Designing a minibinder against a YCII-related domain

The target is a bacterial YCII-related domain-containing protein.

Target sequence: MAKEIILYNLRADVKEEDYVKWCASYKGPLLLSLPGAKSFTLVKMMGGITGNGQKGTSPGPTGSPYQFIGIMDTTGLEEWGKAHETKAFKEEFFPQWFSKWVADFYVLGGVEVYYGEKK

Starting binder: MRRESEREERRALLRYLLSVLIGFIGAVMEVFGMKKDPRLQRLMAAAKRLKRDAGDMSEVEELVRDFAEFMAERR

In silico complex, binder last:
């Protein structure tokens, strides 16, 4: 299963609550209408620590370099990649997301190499 | 056998990254009304060429850096 994971922070002048509402009403539905989308999860990071001997200490936003992670489960990286070339993405989604909401972001593509569920 | 599968996965990843980059460059052209900007046009043409001609990861990374540099100058 191929996934796109986006790590990002919001602009300082927007409220996180407003962003989550916009995602549920606009971003999520729009992205899910694009070719290659299977499901979309928005994760608010609550914090983190480092695991390799650095000085990571507490759960919370300061323990994470990013406020949000978006996870798109896709039919495949190539098909989902082409979704970014669509008019809906370029002319409707990206202008709002980039210009109003997001400060910095990082886009990752990957494939699921293991999946397990607790029985 | 493993080397062929890894080459195919790498090519698929590169095409994905280039499709994302093409989308982002195009979207930036729309947001800023810069469809005729020669630097964005060169970045777009390079991305499309690399996607068509199966460019390697180092070429994609250079293009991503060039695009990021363009964006940093605009923000």
């Amino acid at each position: 299963m191929a996934k796109e994971i986006i790590l990002y922070n919001l602009r300082a002048d927007v409220k996180e609550e407003d962003y989550v509402k916009w995602c549920a009403s606009y971003k999520g539905p729009l992205l899910l209408s694009l070719p290659g989308a299977k499901s979309f999860t928005l994760v608010k990071m609550m914090g983190g620590i480092t695991g390799n001997g650095q000085k990571g200490t507490s759960p919370g936003p300061t323990g994470s370099p990013y406020q949000f992670i978006g996870i798109m489960d896709t039919t495949g990286l190539e098909e989902w990649g082409k979704a970014h070339e669509t008019k809906a993405f370029k002319e409707e989604f990206f202008p709002q997301w980039f210009s109003k909401w997001v400060a910095d972001f990082y886009v990752l593509g990957g494939v699921e190499v293991y999946y397990g569920e607790k029985k | 056998m493993r080397r062929e599968s890894e080459r195919e996965e790498r090519r698929a990843l590169l095409r994905y990254l280039l499709s994302v980059l093409i989308g982002f460059i195009g979207a930036v052209m729309e947001v800023f009304g810069m469809k005729k900007d020669p630097r964005l046009q060169r970045l777009m043409a390079a991305a499309k060429r690399l996607k068509r001609d199966a460019g390697d990861m180092s070429e994609v990374e250079e293009l991503v850096r060039d695009f990021a540099e363009f964006m940093a100058e605009r923000r």

Every structure and outcome here is a computed prediction, with no experimental confirmation.

Q: In the binder's first helix, Ala12 grazes target Glu78, Ser19 rests on target Gly81 and hydrogen-bonds to Glu85, and Ile22 leans on that glutamate. Ala12→Lys, Ser19→Lys and Ile22→Tyr: good idea or bad?

A: Bad idea; predicted binding drops sharply. No reliable pose emerges, so contacts cannot explain why. The starting binder remains the best design so far.

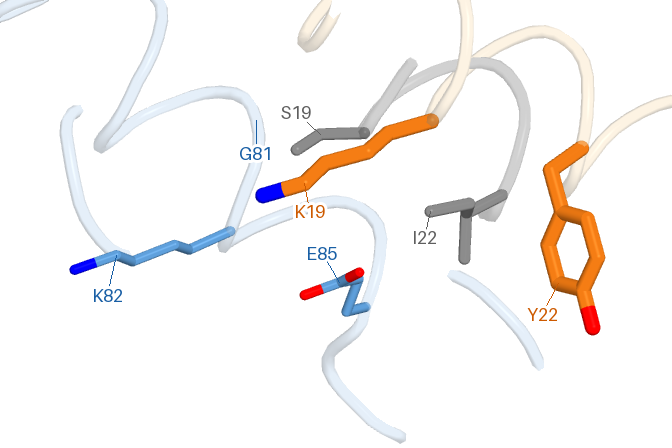
Ser19→Lys and Ile22→Tyr near target Gly81, Lys82 and Glu85, with old side chains gray, new ones orange and target residues blue. Dashes in these pictures mark polar contacts in a single prediction; the text follows the consensus of the predictions, so the two can differ.

Q: Binder Arg15 forms a salt bridge with target Glu78, Ser19 bonds to target Glu85, and loop residue Phe32 meets target Phe98. With Arg15→Glu, Ser19→Gly and Phe32→Val, is binding tighter, looser or the same?

A: Looser, as modelled. The salt bridge, hydrogen bond and loop contact disappear, and each loss may contribute.

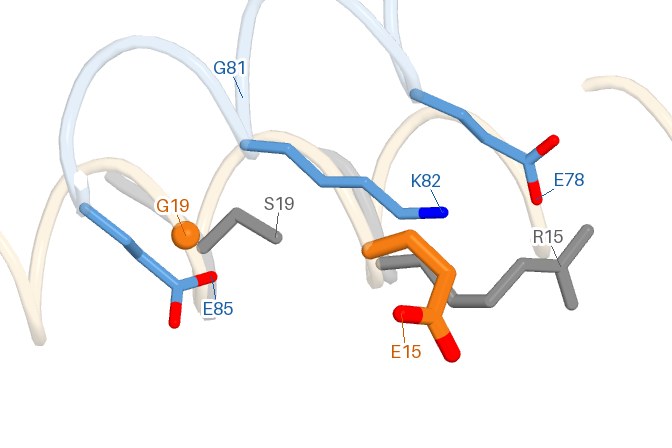
Ser19→Gly and Arg15→Glu near target Glu78, Gly81 and Glu85.

Q: Binder Tyr16 hydrogen-bonds to target Glu4 and covers Leu77, Gly81 and Gly109, while Val20 meets target His84. True or false: Tyr16→Ile with Val20→Ala weakens binding.

A: True, predicted binding is far weaker. The pose is uncertain, but the smaller side chains may leave this surface unfilled.

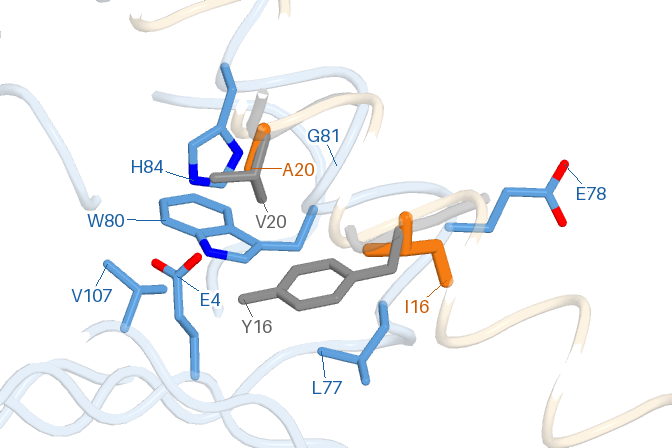
Tyr16→Ile and Val20→Ala near target Glu4, Leu77 and His84.

Q: Binder Leu13 brushes target Leu77 and Gly109, Ser19 bonds to target Glu85, and Ala27 sits against target Lys90 and Phe94. Do Leu13→Asn, Ser19→Arg and Ala27→Leu push affinity up or down?

A: Far down, in the prediction. This candidate finds no convincing fit, perhaps because of crowding at 19 or 27.

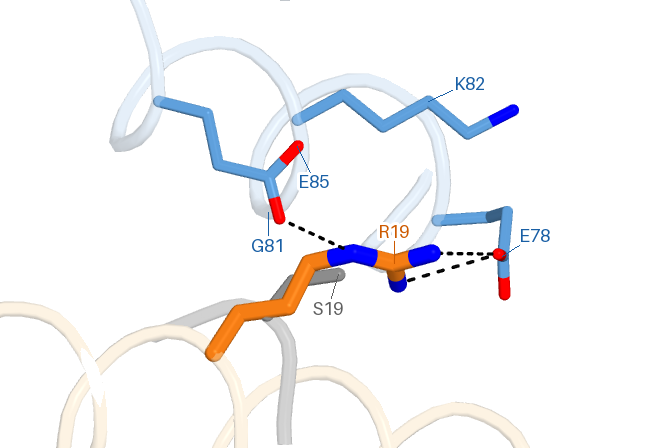
Ser19→Arg near target Gly81, Lys82 and Glu85.

Q: Binder Gly23 skims target His84, Glu85 and Lys90, while Phe24 nestles among target Phe89, Phe94, Phe105 and Val107. Is Gly23→Leu with Phe24→Asn a good idea?

A: No, modelled binding drops. The binder shifts and its Leu23 reaches target Phe89, Lys90 and Phe94, but Asn24 keeps only target Phe105. A polar amide probably suits this greasy patch poorly.

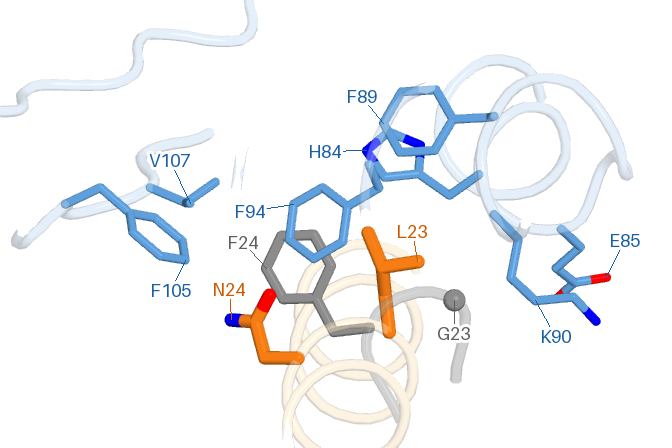
Phe24→Asn and Gly23→Leu near target Phe89, Phe94 and Phe105.

Q: Target Glu85 hydrogen-bonds to binder Ser19 and pairs with Lys51 of the binder's second helix. What is the verdict on Ser19→Tyr with Lys51→Asn?

A: Looser binding is predicted. In a shifted pose, Tyr19 lies against target Gly81, Lys82 and Glu85, but the polar links are gone. The ring may displace the helix.

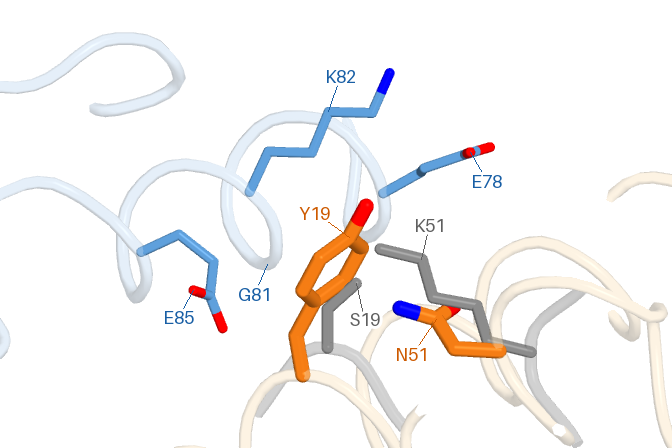
Ser19→Tyr and Lys51→Asn near target Gly81, Lys82 and Glu85.

Q: Binder Ala12 grazes target Glu78, Tyr16 bonds to target Glu4, and third-helix Met71 touches target Phe98. True or false: Ala12→Arg, Tyr16→Glu and Met71→Leu loosen binding.

A: True, as computed. The pose moves, Arg12 finds no lasting partner, and Leu71 still meets target Phe98. Glu16 bonds to the backbone of target Leu77 but lacks tyrosine's broad coverage, a plausible cost.

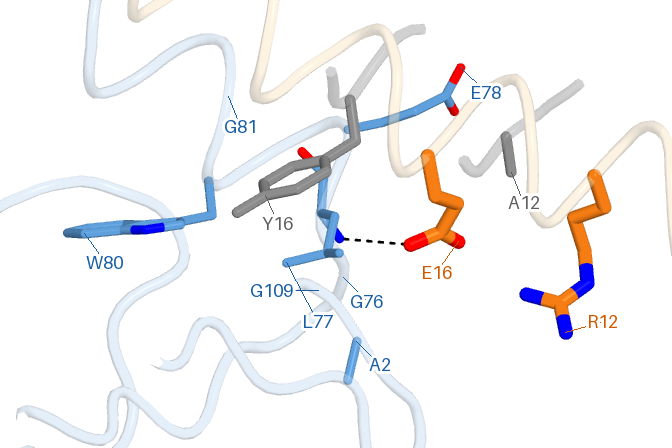
Tyr16→Glu and Ala12→Arg near target Leu77, Glu78 and Gly81.

Q: Binder Leu13 brushes target Leu77 and Gly109, while Ser19 and Ile22 engage target Glu85. Which way do Leu13→Phe, Ser19→Gln and Ile22→Met move affinity?

A: Predicted affinity goes far down. Phe13 gains packing and Gln19 keeps the hydrogen bond, though Met22, Arg15 and Tyr16 lose some contact with the target. These differences hardly explain so large a fall.

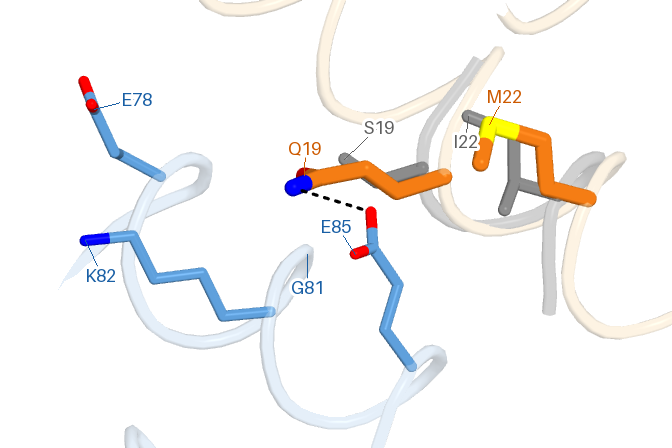
Ser19→Gln and Ile22→Met near target Gly81 and Glu85.

Q: Binder Val20 touches target His84, Ile22 meets target Glu85, and Ala27 faces target Lys90 and Phe94. Val20→Gln, Ile22→Arg and Ala27→Tyr: good idea or bad?

A: Bad idea; expected binding falls steeply. The placement is unreliable, though tyrosine may be too large for alanine's spot.

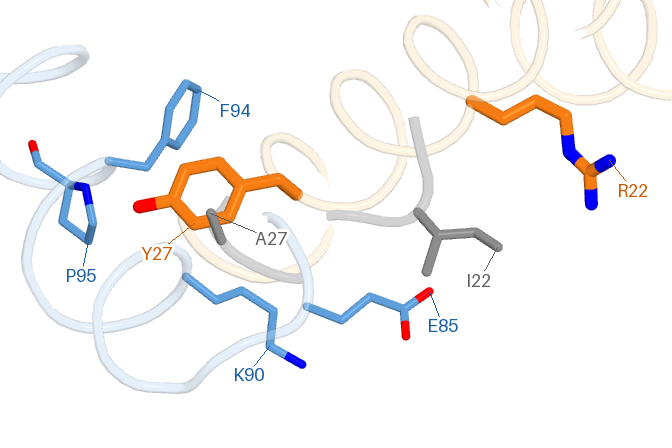
Ala27→Tyr and Ile22→Arg near target Glu85, Lys90 and Phe94.

Q: Binder Tyr16 bonds to target Glu4, and Ala27 abuts target Lys90 and Phe94. The binder's terminal Arg75 touches target Phe98 and bonds to the Ala103 backbone. Tighter, looser or the same with Tyr16→Ser, Ala27→Gln and Arg75→Leu?

A: Much looser, by prediction, with no dependable pose. Lost aromatic packing and added bulk at 27 are both possible causes.

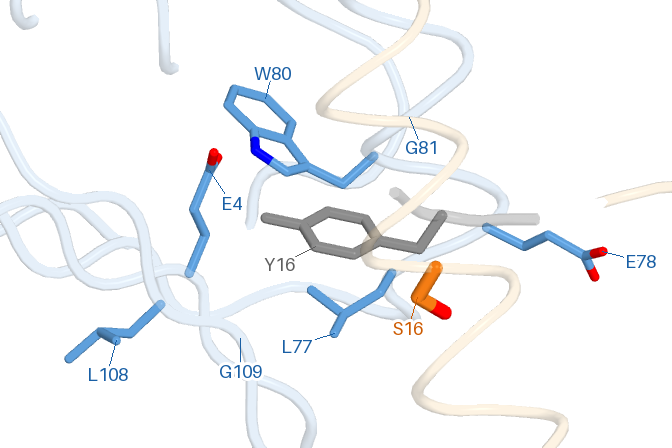
Tyr16→Ser near target Glu4, Leu77 and Gly109.

Q: Binder Ser19 bonds to target Glu85, Gly23 skims it, and Phe24 fills the target's aromatic patch. True or false: Ser19→Pro, Gly23→Tyr and Phe24→Leu weaken binding.

A: True, and the predicted loss is large. No clear pose emerges. Proline can disrupt a helix, but its effect is not separable here.

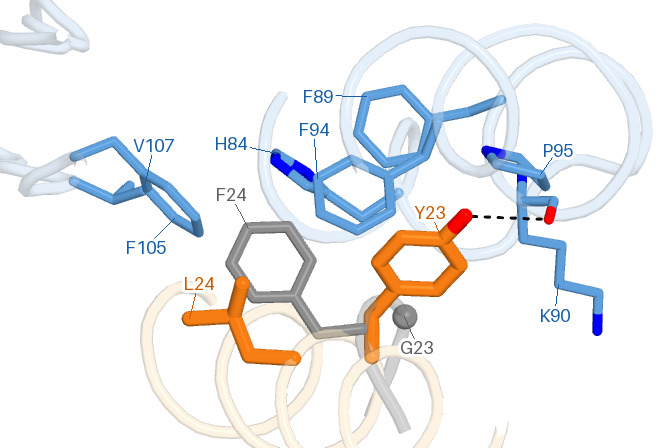
Phe24→Leu and Gly23→Tyr near target Phe89, Phe94 and Phe105.

Q: Binder Ala12 grazes target Glu78, Gly23 skims target His84, Glu85 and Lys90, and Arg75 meets target Phe98 and Ala103. Do Ala12→Asn, Gly23→Asn and Arg75→Tyr raise or lower affinity?

A: They greatly lower modelled affinity. Without a trustworthy pose, the cause stays open.

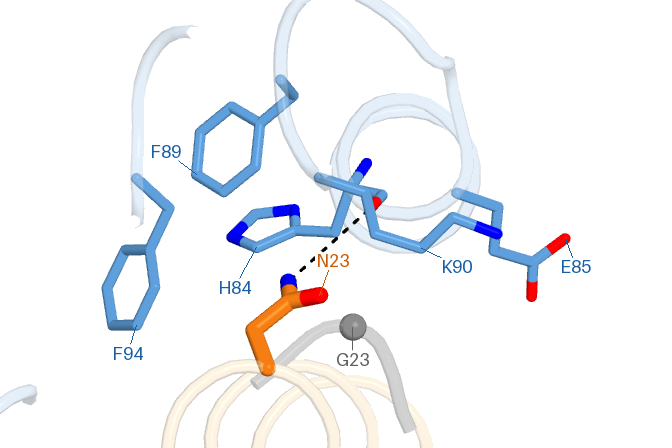
Gly23→Asn near target His84, Glu85 and Lys90.

Q: Binder Ile22 leans on target Glu85, Lys51 forms a salt bridge with it, and Ala27 abuts target Lys90 and Phe94. Are Ile22→Arg, Ala27→Ser and Lys51→Tyr a good idea?

A: Yes, predicted affinity rises. Arg22 takes over the salt bridge, and Ser27 keeps alanine's contacts while hydrogen-bonding to the backbone of target Lys90. Tyr51 only grazes target Lys82, and binder Phe32 slips off target Phe98. Either new polar link could explain the gain. Arg22 also appeared in a much poorer candidate, so its companions evidently matter. All three changes carry forward into the best design so far.

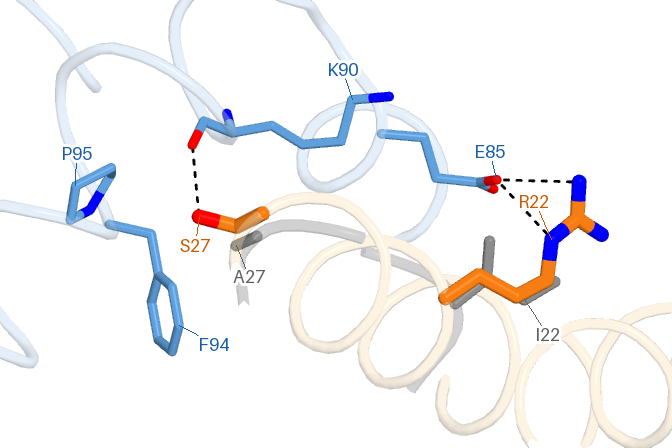
Ala27→Ser and Ile22→Arg near target Glu85, Lys90 and Phe94.

Q: Val28, in the binder's first helix, has no lasting target contact, and loop residue Phe32 now just brushes target Ser99. What is the verdict on Val28→Leu with Phe32→Leu?

A: Tighter than the best design so far, as modelled. Leu28 reaches target Phe94 and Phe98, while Leu32 settles on target Pro95 and Phe98. Together they probably cover this nonpolar surface better. Both changes are kept.

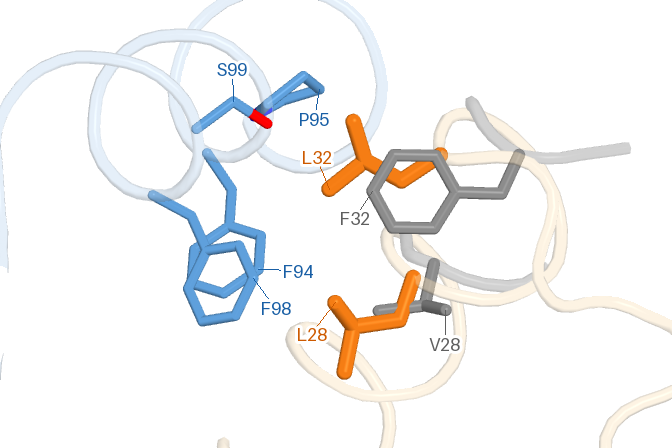
Phe32→Leu and Val28→Leu near target Phe94, Pro95 and Phe98.

Q: Met44, in the binder's second helix, has no regular target partner, while Met71 now touches target Phe98 and Phe105. True or false: Met44→Leu with Met71→Leu weakens binding.

A: False; predicted binding is roughly equal. Leu71 meets the same rings, apparently standing in for methionine, and Leu44 stays out of the interface. Neither change is kept.

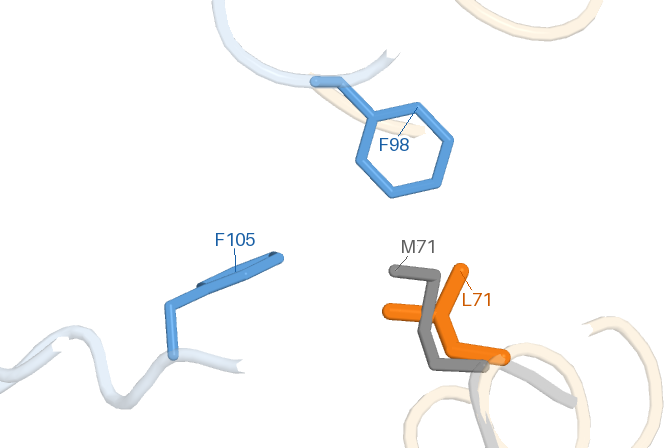
Met71→Leu near target Phe98 and Phe105.

Q: Binder Ser27 bonds to the backbone of target Lys90 and touches Phe94, while Met71 rests on target Phe98 and Phe105. Do Ser27→Arg and Met71→Val send affinity up or down?

A: Far down, in the prediction, with no credible pose. Arginine may overfill a tight spot, and valine may fall short of the rings. Both changes are dropped.

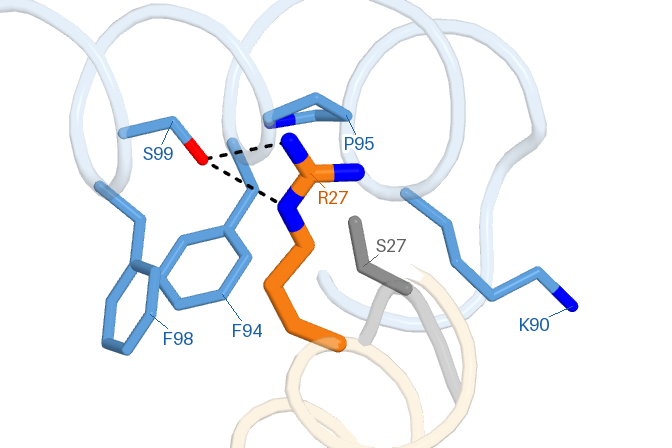
Ser27→Arg near target Lys90, Phe94 and Pro95.

The best design overall carries Ile22→Arg, Ala27→Ser, Val28→Leu, Phe32→Leu and Lys51→Tyr, and is predicted to bind far better than the start.

Final binder: MRRESEREERRALLRYLLSVLRGFIGSLMEVLGMKKDPRLQRLMAAAKRLYRDAGDMSEVEELVRDFAEFMAERR

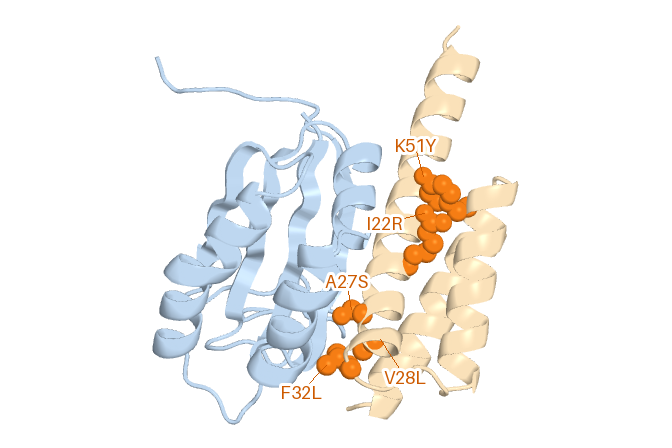
The final complex, with the target pale blue, the binder pale orange and the changed side chains as orange spheres.

The predictions favor an interface carried mainly by the binder's first helix. They favor aromatic rings at 16 and 24, with Tyr16 spanning target Glu4, Leu77, Gly81 and Gly109, and Phe24 among target Phe89, Phe94, Phe105 and Val107. Leucines at 28 and 32, tested together, extend the nonpolar cover around target Phe98, where either methionine or leucine serves at binder position 71.

The favored polar pattern puts Arg15 opposite target Glu78, Ser19 and Arg22 opposite target Glu85, and Ser27 and Glu30 against target Lys90, reaching its backbone and its charge respectively.

The predictions discourage replacing binder Ser19, removing the rings at 16 or 24, or putting anything larger than serine at 27. Every such candidate fares worse, although each carries other changes too, so the blame on any single position remains an inference.